# Designing a minibinder against a cyclic nucleotide-binding domain

The target, from a cyclic nucleotide-binding domain-containing protein of Pseudomonadota: MNLAELFRHETDLQPLQAGQTLFNEGEKGELMYVLMSGQASIFVRGKLVEIAEAGAMVGEMAMIDDVTRTATVIAMTDCTLLPLDRRRFNFLVQQTPNFALHVMRVIADRLRRVDAIL

The starting binder, 78 residues long: MEEEEIGELIAEIFMLVLYLVYLMRHSEDKEMRKLMNRIIKGGIEVIESGDKKKMKRYLKYLRKTKKRLEREAEEKKR

Here is the predicted structure of the unmutated complex.
Amino acid sequence: MNLAELFRHETDLQPLQAGQTLFNEGEKGELMYVLMSGQASIFVRGKLVEIAEAGAMVGEMAMIDDVTRTATVIAMTDCTLLPLDRRRFNFLVQQTPNFALHVMRVIADRLRRVDAIL
Amino acid sequence: MEEEEIGELIAEIFMLVLYLVYLMRHSEDKEMRKLMNRIIKGGIEVIESGDKKKMKRYLKYLRKTKKRLEREAEEKKR
């Protein structure tokens, strides 16, 4: 599943300049994001675990109510991001089993990357 | 009707898996890390199966696991 293609017609994209932080681990937040263009670094416990590219998602753990950010995300290049709120996310999960599977596979891969640095 | 119930089961499994992973996020215990992986893998397997019976059984397992982990976390605060 290519999330950048799925959302290609969205117009309310958020810019993030190279070097800017989208969010820090431990911060509160209510949105997740789909990276529509550019590259972003994902850090867990101060260590780089992934370089996200167009089509990637970040901040998906915020879809749980009342949680804090589990990673720090910093733009490597100039990026554009599609913000998704919990309502829209829940609708996608319910209506599109392949979206739910995709998110679960992303989380599994990130957990394996974190495990490799422990 | 059946598709709607399946969608709701998938959403509930998904949100529980996500919550449990969040709950265990800071653990460096290898067995806890293995549990996180098993929970995600099991969720993927039951959703891919399309089998409501398997999904309902997995939900029961997830709910029991949630209660156990929350109880253990509460006891360790003392």
């Amino acid at each position: 599943m290519n999330l950048a293609e799925l959302f290609r017609h969205e117009t309310d994209l958020q810019p993030l300049q190279a070097g800017q932080t989208l969010f820090n681990e431990g911060e509160k937040g209510e949105l997740m994001y789909v990276l529509m263009s550019g590259q972003a670094s994902i850090f867990v416990r101060g260590k780089l675990v992934e370089i996200a590219e167009a089509g990637a998602m970040v901040g998906e753990m915020a879809m749980i109510d009342d949680v804090t950010r589990t990673a720090t995300v910093i733009a490597m290049t100039d990026c554009t991001l599609l913000p998704l709120d919990r309502r829209r996310f829940n609708f996608l999960v319910q209506q599109t089993p392949n979206f739910a599977l995709h998110v679960m596979r992303v989380i599994a891969d990130r957990l394996r990357r974190v495990d490799a640095i422990l | 009707m059946e598709e709607e119930e399946i969608g709701e089961l998938i959403a509930e499994i998904f949100m529980l898996v996500l919550y449990l992973v969040y709950l265990m996020r800071h653990s460096e215990d290898k067995e806890m890390r293995k549990l996180m992986n098993r929970i995600i893998k099991g969720g993927i397997e039951v959703i891919e199966s399309g089998d409501k019976k398997k999904m309902k059984r997995y939900l029961k397992y997830l709910r029991k696991t949630k209660k156990r982990l929350e109880r253990e976390a509460e006891e360790k605060k003392r």

All structures and binding changes described here were predicted by computation, and none was confirmed by measurement.

## The site

The binder laid two helices across a largely helical, hydrophobic surface. On helix 1, F14 touched target F89, V93, A100, V103 and M104, L18 met target M61, I64 and I107, and Y22 reached the target loop around T68. On helix 2, I40 and I44 covered the target helix from L101 to A108, flanked by salt bridges from R33 to target D115 and from E48 to target R105.

## Trial 1: L18→Y

In the L18→Y variant, predicted recognition of the target was far poorer than in the starting design. Tyrosine kept leucine's partners and hydrogen-bonded to the backbone of target E60 and M61. However, binder M15 and Y19 left target I64, and binder Y22 lost its bond to the backbone of target T68. The bulky ring probably unseated its neighbours.

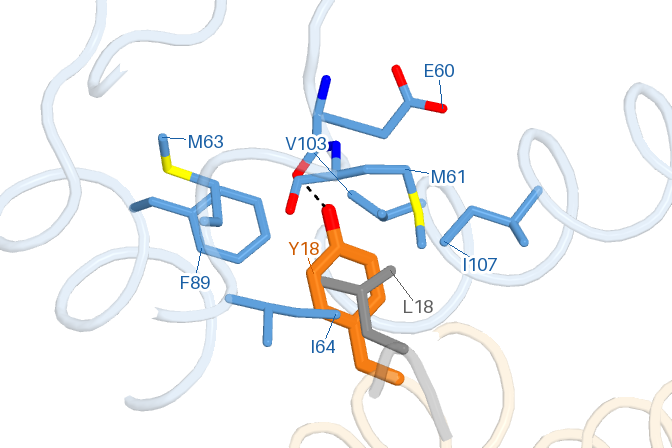
L18→Y near target E60, M61 and I64, with the old side chain gray, the new one orange and target residues blue. Here and below, any dashes link polar atoms that lie close in one sampled model; some don't hold up in repeat predictions, and the text doesn't count them.

## Trial 2: Y22→V

Y22→V was predicted to be affinity-reducing. Valine still touched target I64 and V67, but gave up target M61 and T70 and the hydrogen bonds to target T68. Tyrosine's reach and hydroxyl seemed to suit this loop.

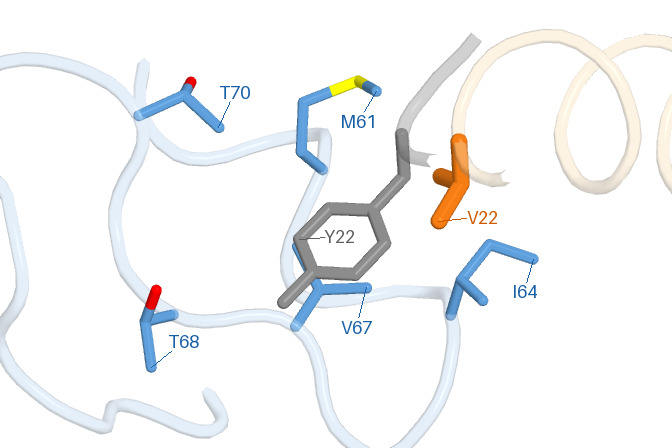
Y22→V with target V67, T68 and T70.

## Trial 3: L18→V/R25→H/R33→F/I40→F

These substitutions rendered the modelled binder far less potent at binding the target. V18 and F40 retained the old hydrophobic partners, but F33 could not form the salt bridge to target D115, and H25, in the binder's loop, lost a backbone hydrogen bond to target R45. The polar losses may have mattered, though no substitution was isolated.

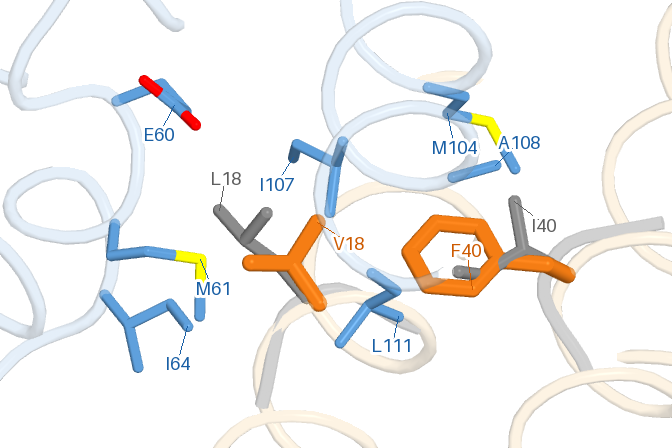
I40→F and L18→V with target M61, I64, M104 and I107.

## Trial 4: L18→F

Let's talk about L18→F. It hurt predicted binding. The ring additionally reached target E60, F89 and V103, yet binder Y22 lost a hydrogen bond to target T68. Even without a hydroxyl, an aromatic ring appeared to fit poorly here.

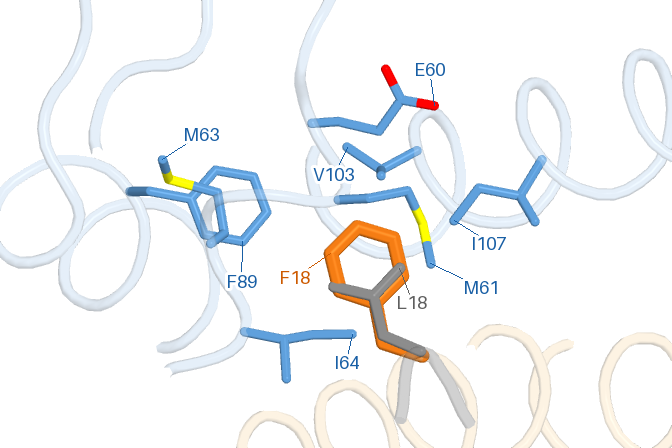
L18→F among target M61, I64, F89 and V103.

## Trial 5: N37→H

Applied to this binder, N37→H was predicted to be beneficial for binding, and it became the running best. On helix 2, histidine preserved asparagine's contact with target L111 and hydrogen bond to target D115 while also reaching target R112. Its ring plausibly added packing without sacrificing polar character.

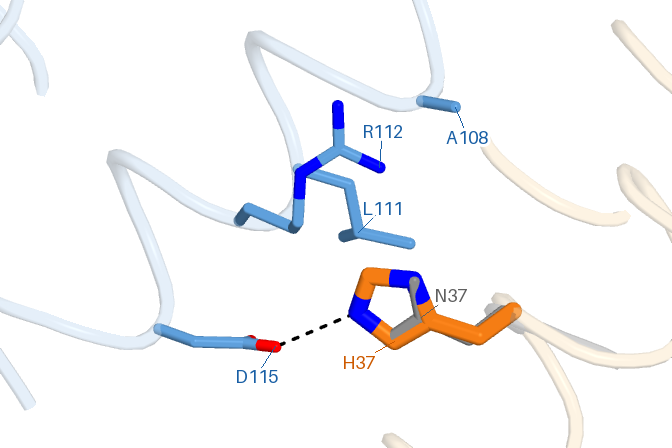
N37→H with target L111, R112 and D115.

## Trial 6: L18→G/E28→D/I44→L/E48→L

Summed up briefly, the prediction for this set was far worse. The binder could not be placed reliably, so its new contacts were unknown. Glycine removed a packing side chain and tends to destabilize helices, while L48 could not replace the salt bridge to target R105. Either might have contributed.

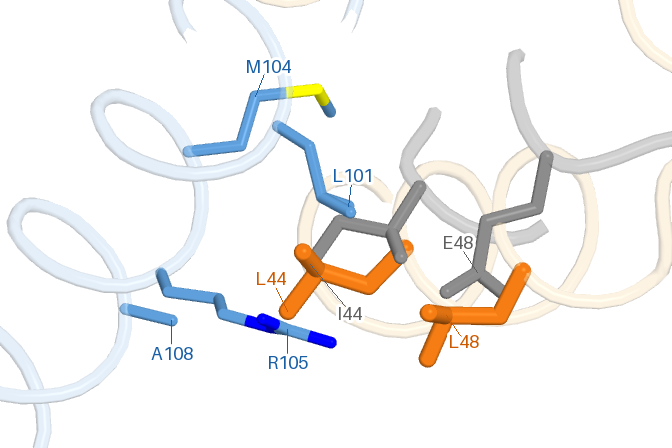
I44→L and E48→L with target L101, M104 and R105.

## Trial 7: R33→N

With R33→N, predicted recognition was poorer than in the running best. Arginine had paired with target D115 and rested against target L118, whereas asparagine only grazed the aspartate. This position probably needed length, positive charge or both.

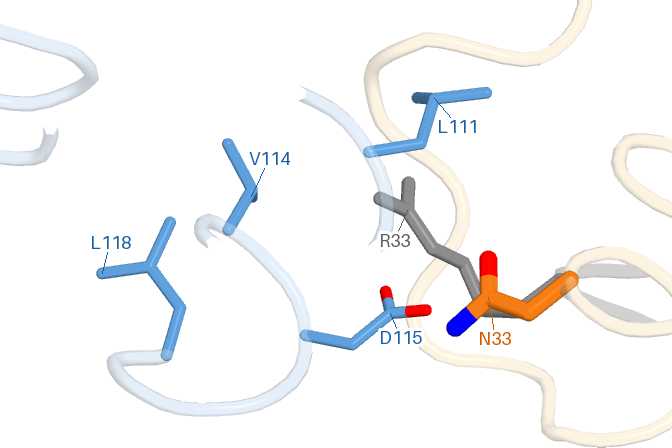
R33→N beside target D115 and L118.

## Trial 8: M15→L/L18→M/M36→R/I40→V

This combination was computed to be affinity-reducing. M18 exchanged target I107 for E60 and F89, and R36 gained a salt bridge to target D115. Meanwhile, L15 lost target I64, and V40 lost target M104 and I107. The combined loss of packing may have outweighed the gains.

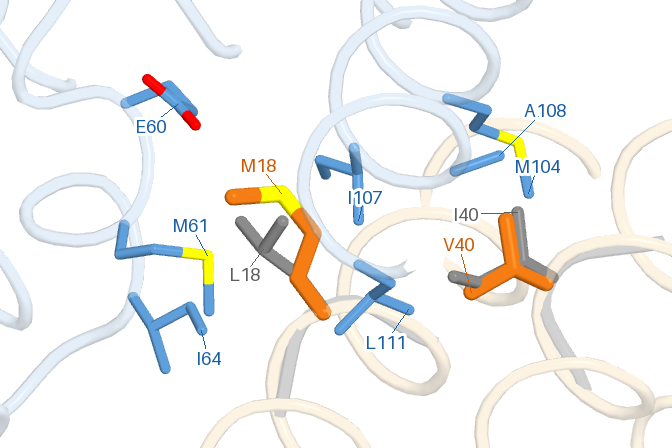
L18→M and I40→V with target E60, M61, I107 and A108.

## Trial 9: V17→W/V21→L/Y22→L/I44→D

These changes made the binder far less potent in predicted binding, and its pose shifted. W17 and L21 picked up hydrophobic contacts, but L22 could not hydrogen-bond to target T68. D44 also put a charge where isoleucine had covered target L101 and M104, a likely mismatch.

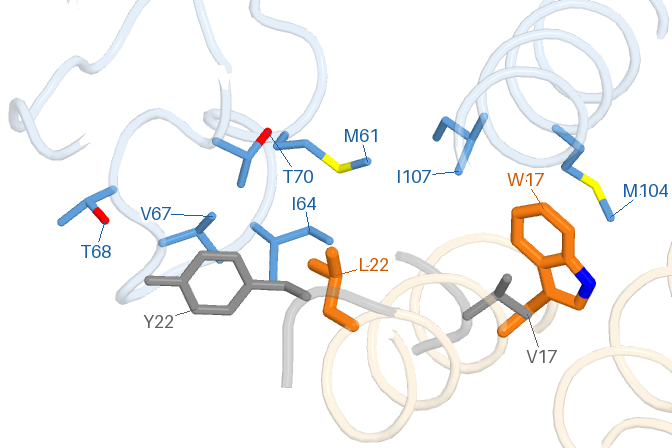
Y22→L and V17→W with target M61, T68 and M104.

## Trial 10: I40→V

Now consider I40→V alone. It left predicted binding about the same and was not kept. Valine held target A108 but lost M104 and I107. Binder I47 and V21, respectively, took up those contacts, perhaps compensating for the smaller side chain.

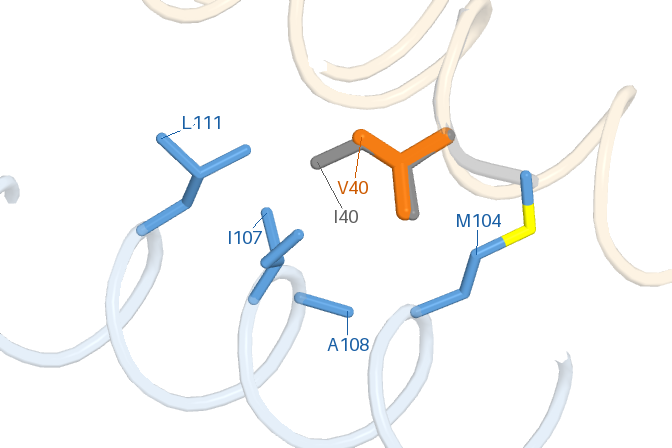
I40→V facing target M104, I107 and A108.

## Trial 11: A11→V/L18→V/Y22→R/I44→T

This set was predicted to be strongly detrimental to binding. V11 added target V93, but V18 retained only target I64, R22 abandoned tyrosine's partners for target D65, and T44 merely brushed the target helix. Several anchoring points seemed to weaken together.

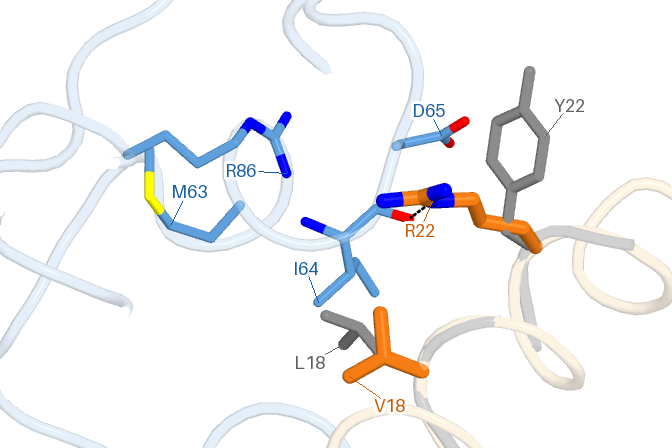
Y22→R and L18→V near target I64 and D65, with the old binder laid onto the new pose.

## Trial 12: L18→Y

In a word, the prediction for L18→Y, now alongside H37, was worse. Tyrosine again bonded to the backbone of target E60, while binder I40 lost target I107. As before, added hydrogen bonding apparently did not repay the cost of accommodating the ring.

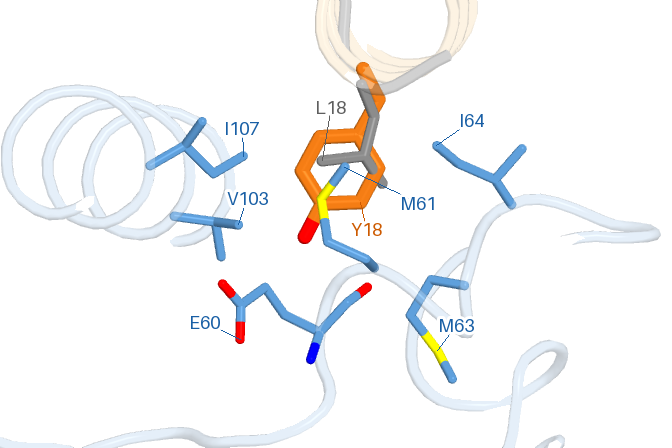
L18→Y with target E60, M61, V103 and I107.

## Trial 13: E2→L/A11→L/F14→V/L18→M

In this variant, predicted recognition improved over the running best, and all four substitutions were carried forward. L11 extended from target Q94 to N90 and V93. The smaller V14 kept only target V93 and M104, while flexible M18 retained leucine's partners and added target E60 and F89, the latter formerly touched by binder F14. Position 2 had no stable contact before or after. Helix 1 may have repacked as a unit, but no single substitution could be credited.

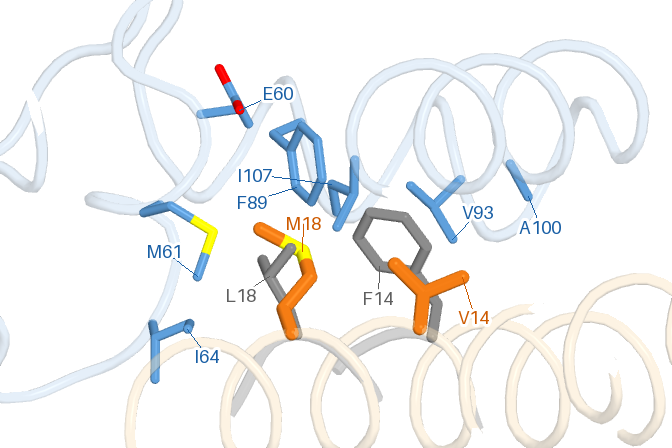
L18→M and F14→V with target M61, F89, V93 and I107.

## Trial 14: Y19→E

Y19→E was predicted to be affinity-neutral and was not adopted. Glutamate lay against target I64 as tyrosine had, suggesting that this helix 1 contact did not require a ring.

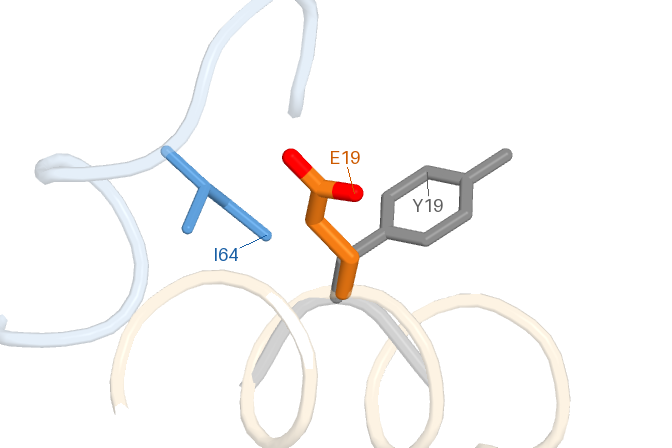
Y19→E beside target I64.

## Trial 15: G7→D/H26→D/I40→L/E48→M

This set left the modelled binder neither more nor less potent, so the running best stood. D7 gained a hydrogen bond to target Q94, and L40 kept isoleucine's partners. D26 lost a backbone hydrogen bond to target R45, and M48 lost the salt bridge to target R105. These effects may have cancelled, or each may have been small.

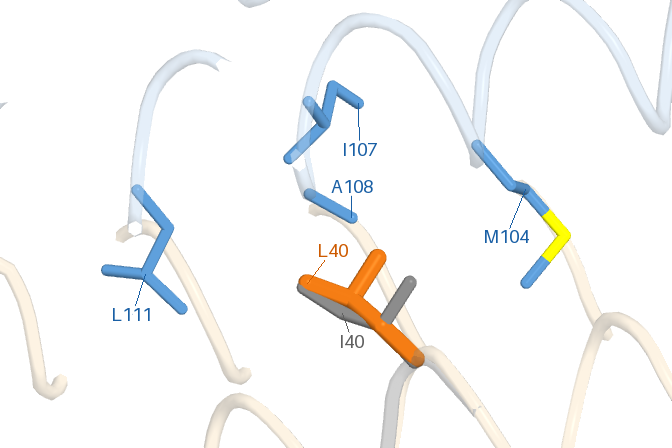
I40→L with target M104, I107 and A108.

## Trial 16: M15→L

Let's turn to M15→L. It made little difference to predicted binding and was set aside. Methionine had only skimmed target M63, I64, F89 and N90. Leucine settled against target I64, but the firmer contact brought no evident benefit.

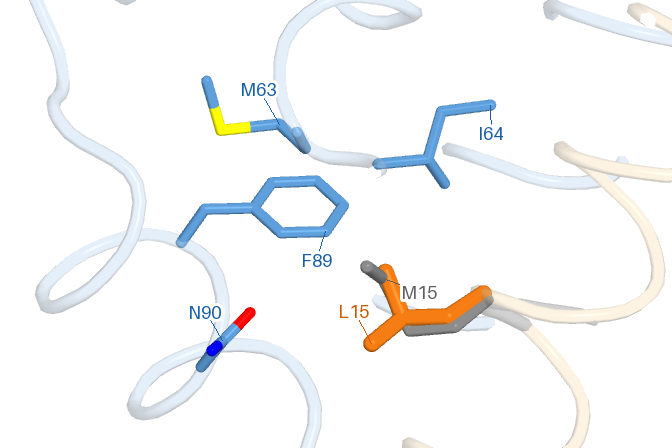
M15→L near target M63, I64, F89 and N90.

## Trial 17: Y19→L/E28→L/R33→F/M36→I

Together, these substitutions were predicted to be highly detrimental to binding. L19 still touched target I64, but L28 and F33 gave up the salt bridges to target R45 and D115, respectively, and I36 scarcely reached target L111. The pose shifted, suggesting that the charge pairs had helped position the binder.

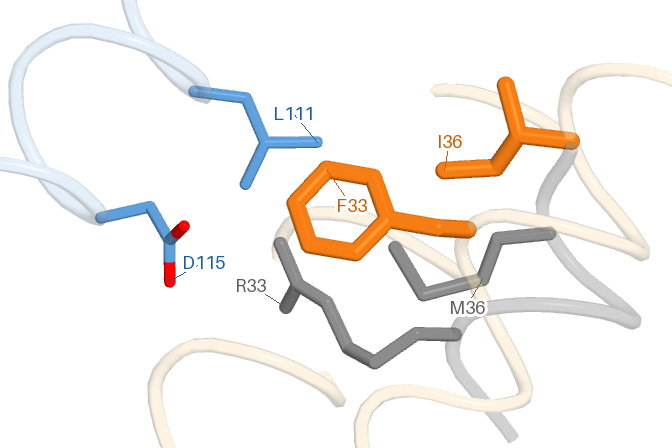
R33→F and M36→I near target L111 and D115, with the old binder superimposed on the new pose.

## Trial 18: S27→D/E28→Q/R33→V/I40→V

The computed verdict on this set was much worse. Q28 and V33 removed the same salt bridges, D27 found no lasting partner, and V40 only grazed target M104. Binder Y22 also lost its hydrogen bonds to target T68. Since I40→V alone had been neutral in an earlier design, the lost charges were the likelier cause.

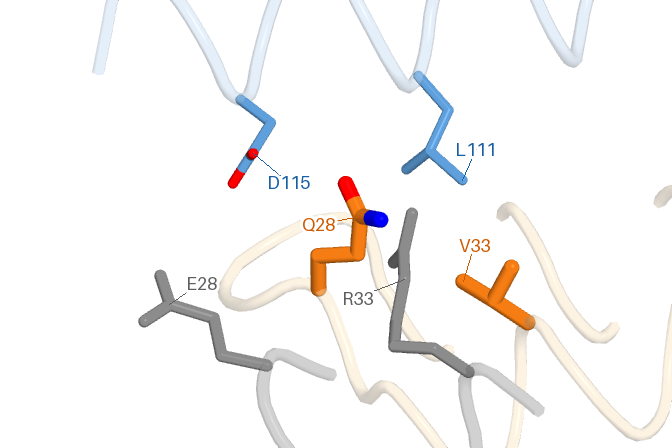
E28→Q and R33→V near target L111 and D115, with the old binder laid onto the new pose.

## Trial 19: I10→M/Y19→F/R33→E/I44→V

Predicted recognition by this variant was far poorer than by the running best. In a shifted pose, M10 traded target P97 for A100, F19 hardly met target I64, and E33 and V44 made no consistent contact. Repulsion between binder E33 and target D115 was one plausible contributor.

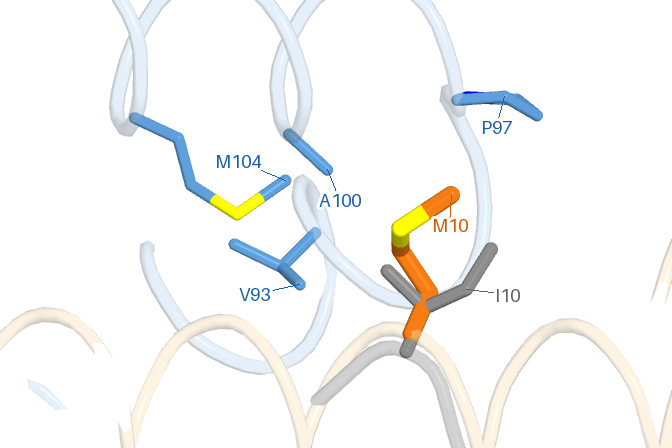
I10→M with target V93, P97, A100 and M104.

## The final design

The best design came from trial 13. It carried E2→L/A11→L/F14→V/L18→M/N37→H and was predicted to bind better than the start, with a confidently modelled interface.

Its sequence: MLEEEIGELILEIVMLVMYLVYLMRHSEDKEMRKLMHRIIKGGIEVIESGDKKKMKRYLKYLRKTKKRLEREAEEKKR

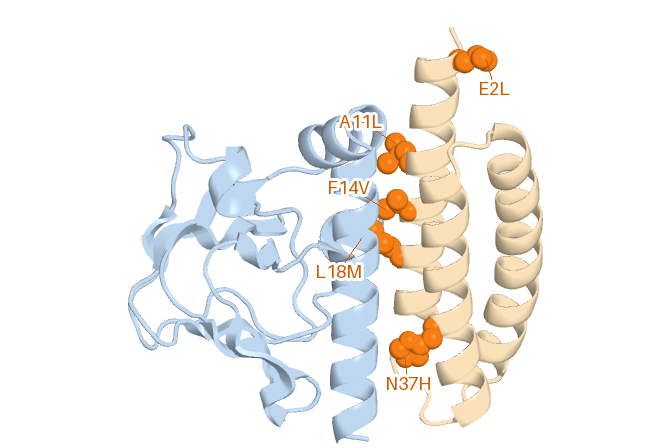
The final complex, with the target pale blue, the binder pale orange and side chains that differ from the start as orange spheres.

## What this target wants from a binder

The predictions favored a hydrophobic core with polar anchors at its edges. On helix 1, they favored L11, V14 and M18 as a group, with flexible methionine reaching target M61, I64, F89 and I107. Position 22 did best as tyrosine, which both packed against the target loop and hydrogen-bonded to its T68.

On helix 2, they favored long, positive R33 and the polar ring of H37 near target D115, with binder loop residue E28 opposite target R45. Aliphatic side chains at binder positions 40 and 44 covered the target helix around M104, although positions 28 and 44 were changed only in combinations. Binder positions 15, 19 and 40 tolerated some variation.

The predictions disfavored aromatic rings at binder position 18, replacement of Y22 or R33, and combinations that put a polar residue at position 44. Extra contacts at one position were no guarantee of better predicted binding, especially when other residues lost theirs.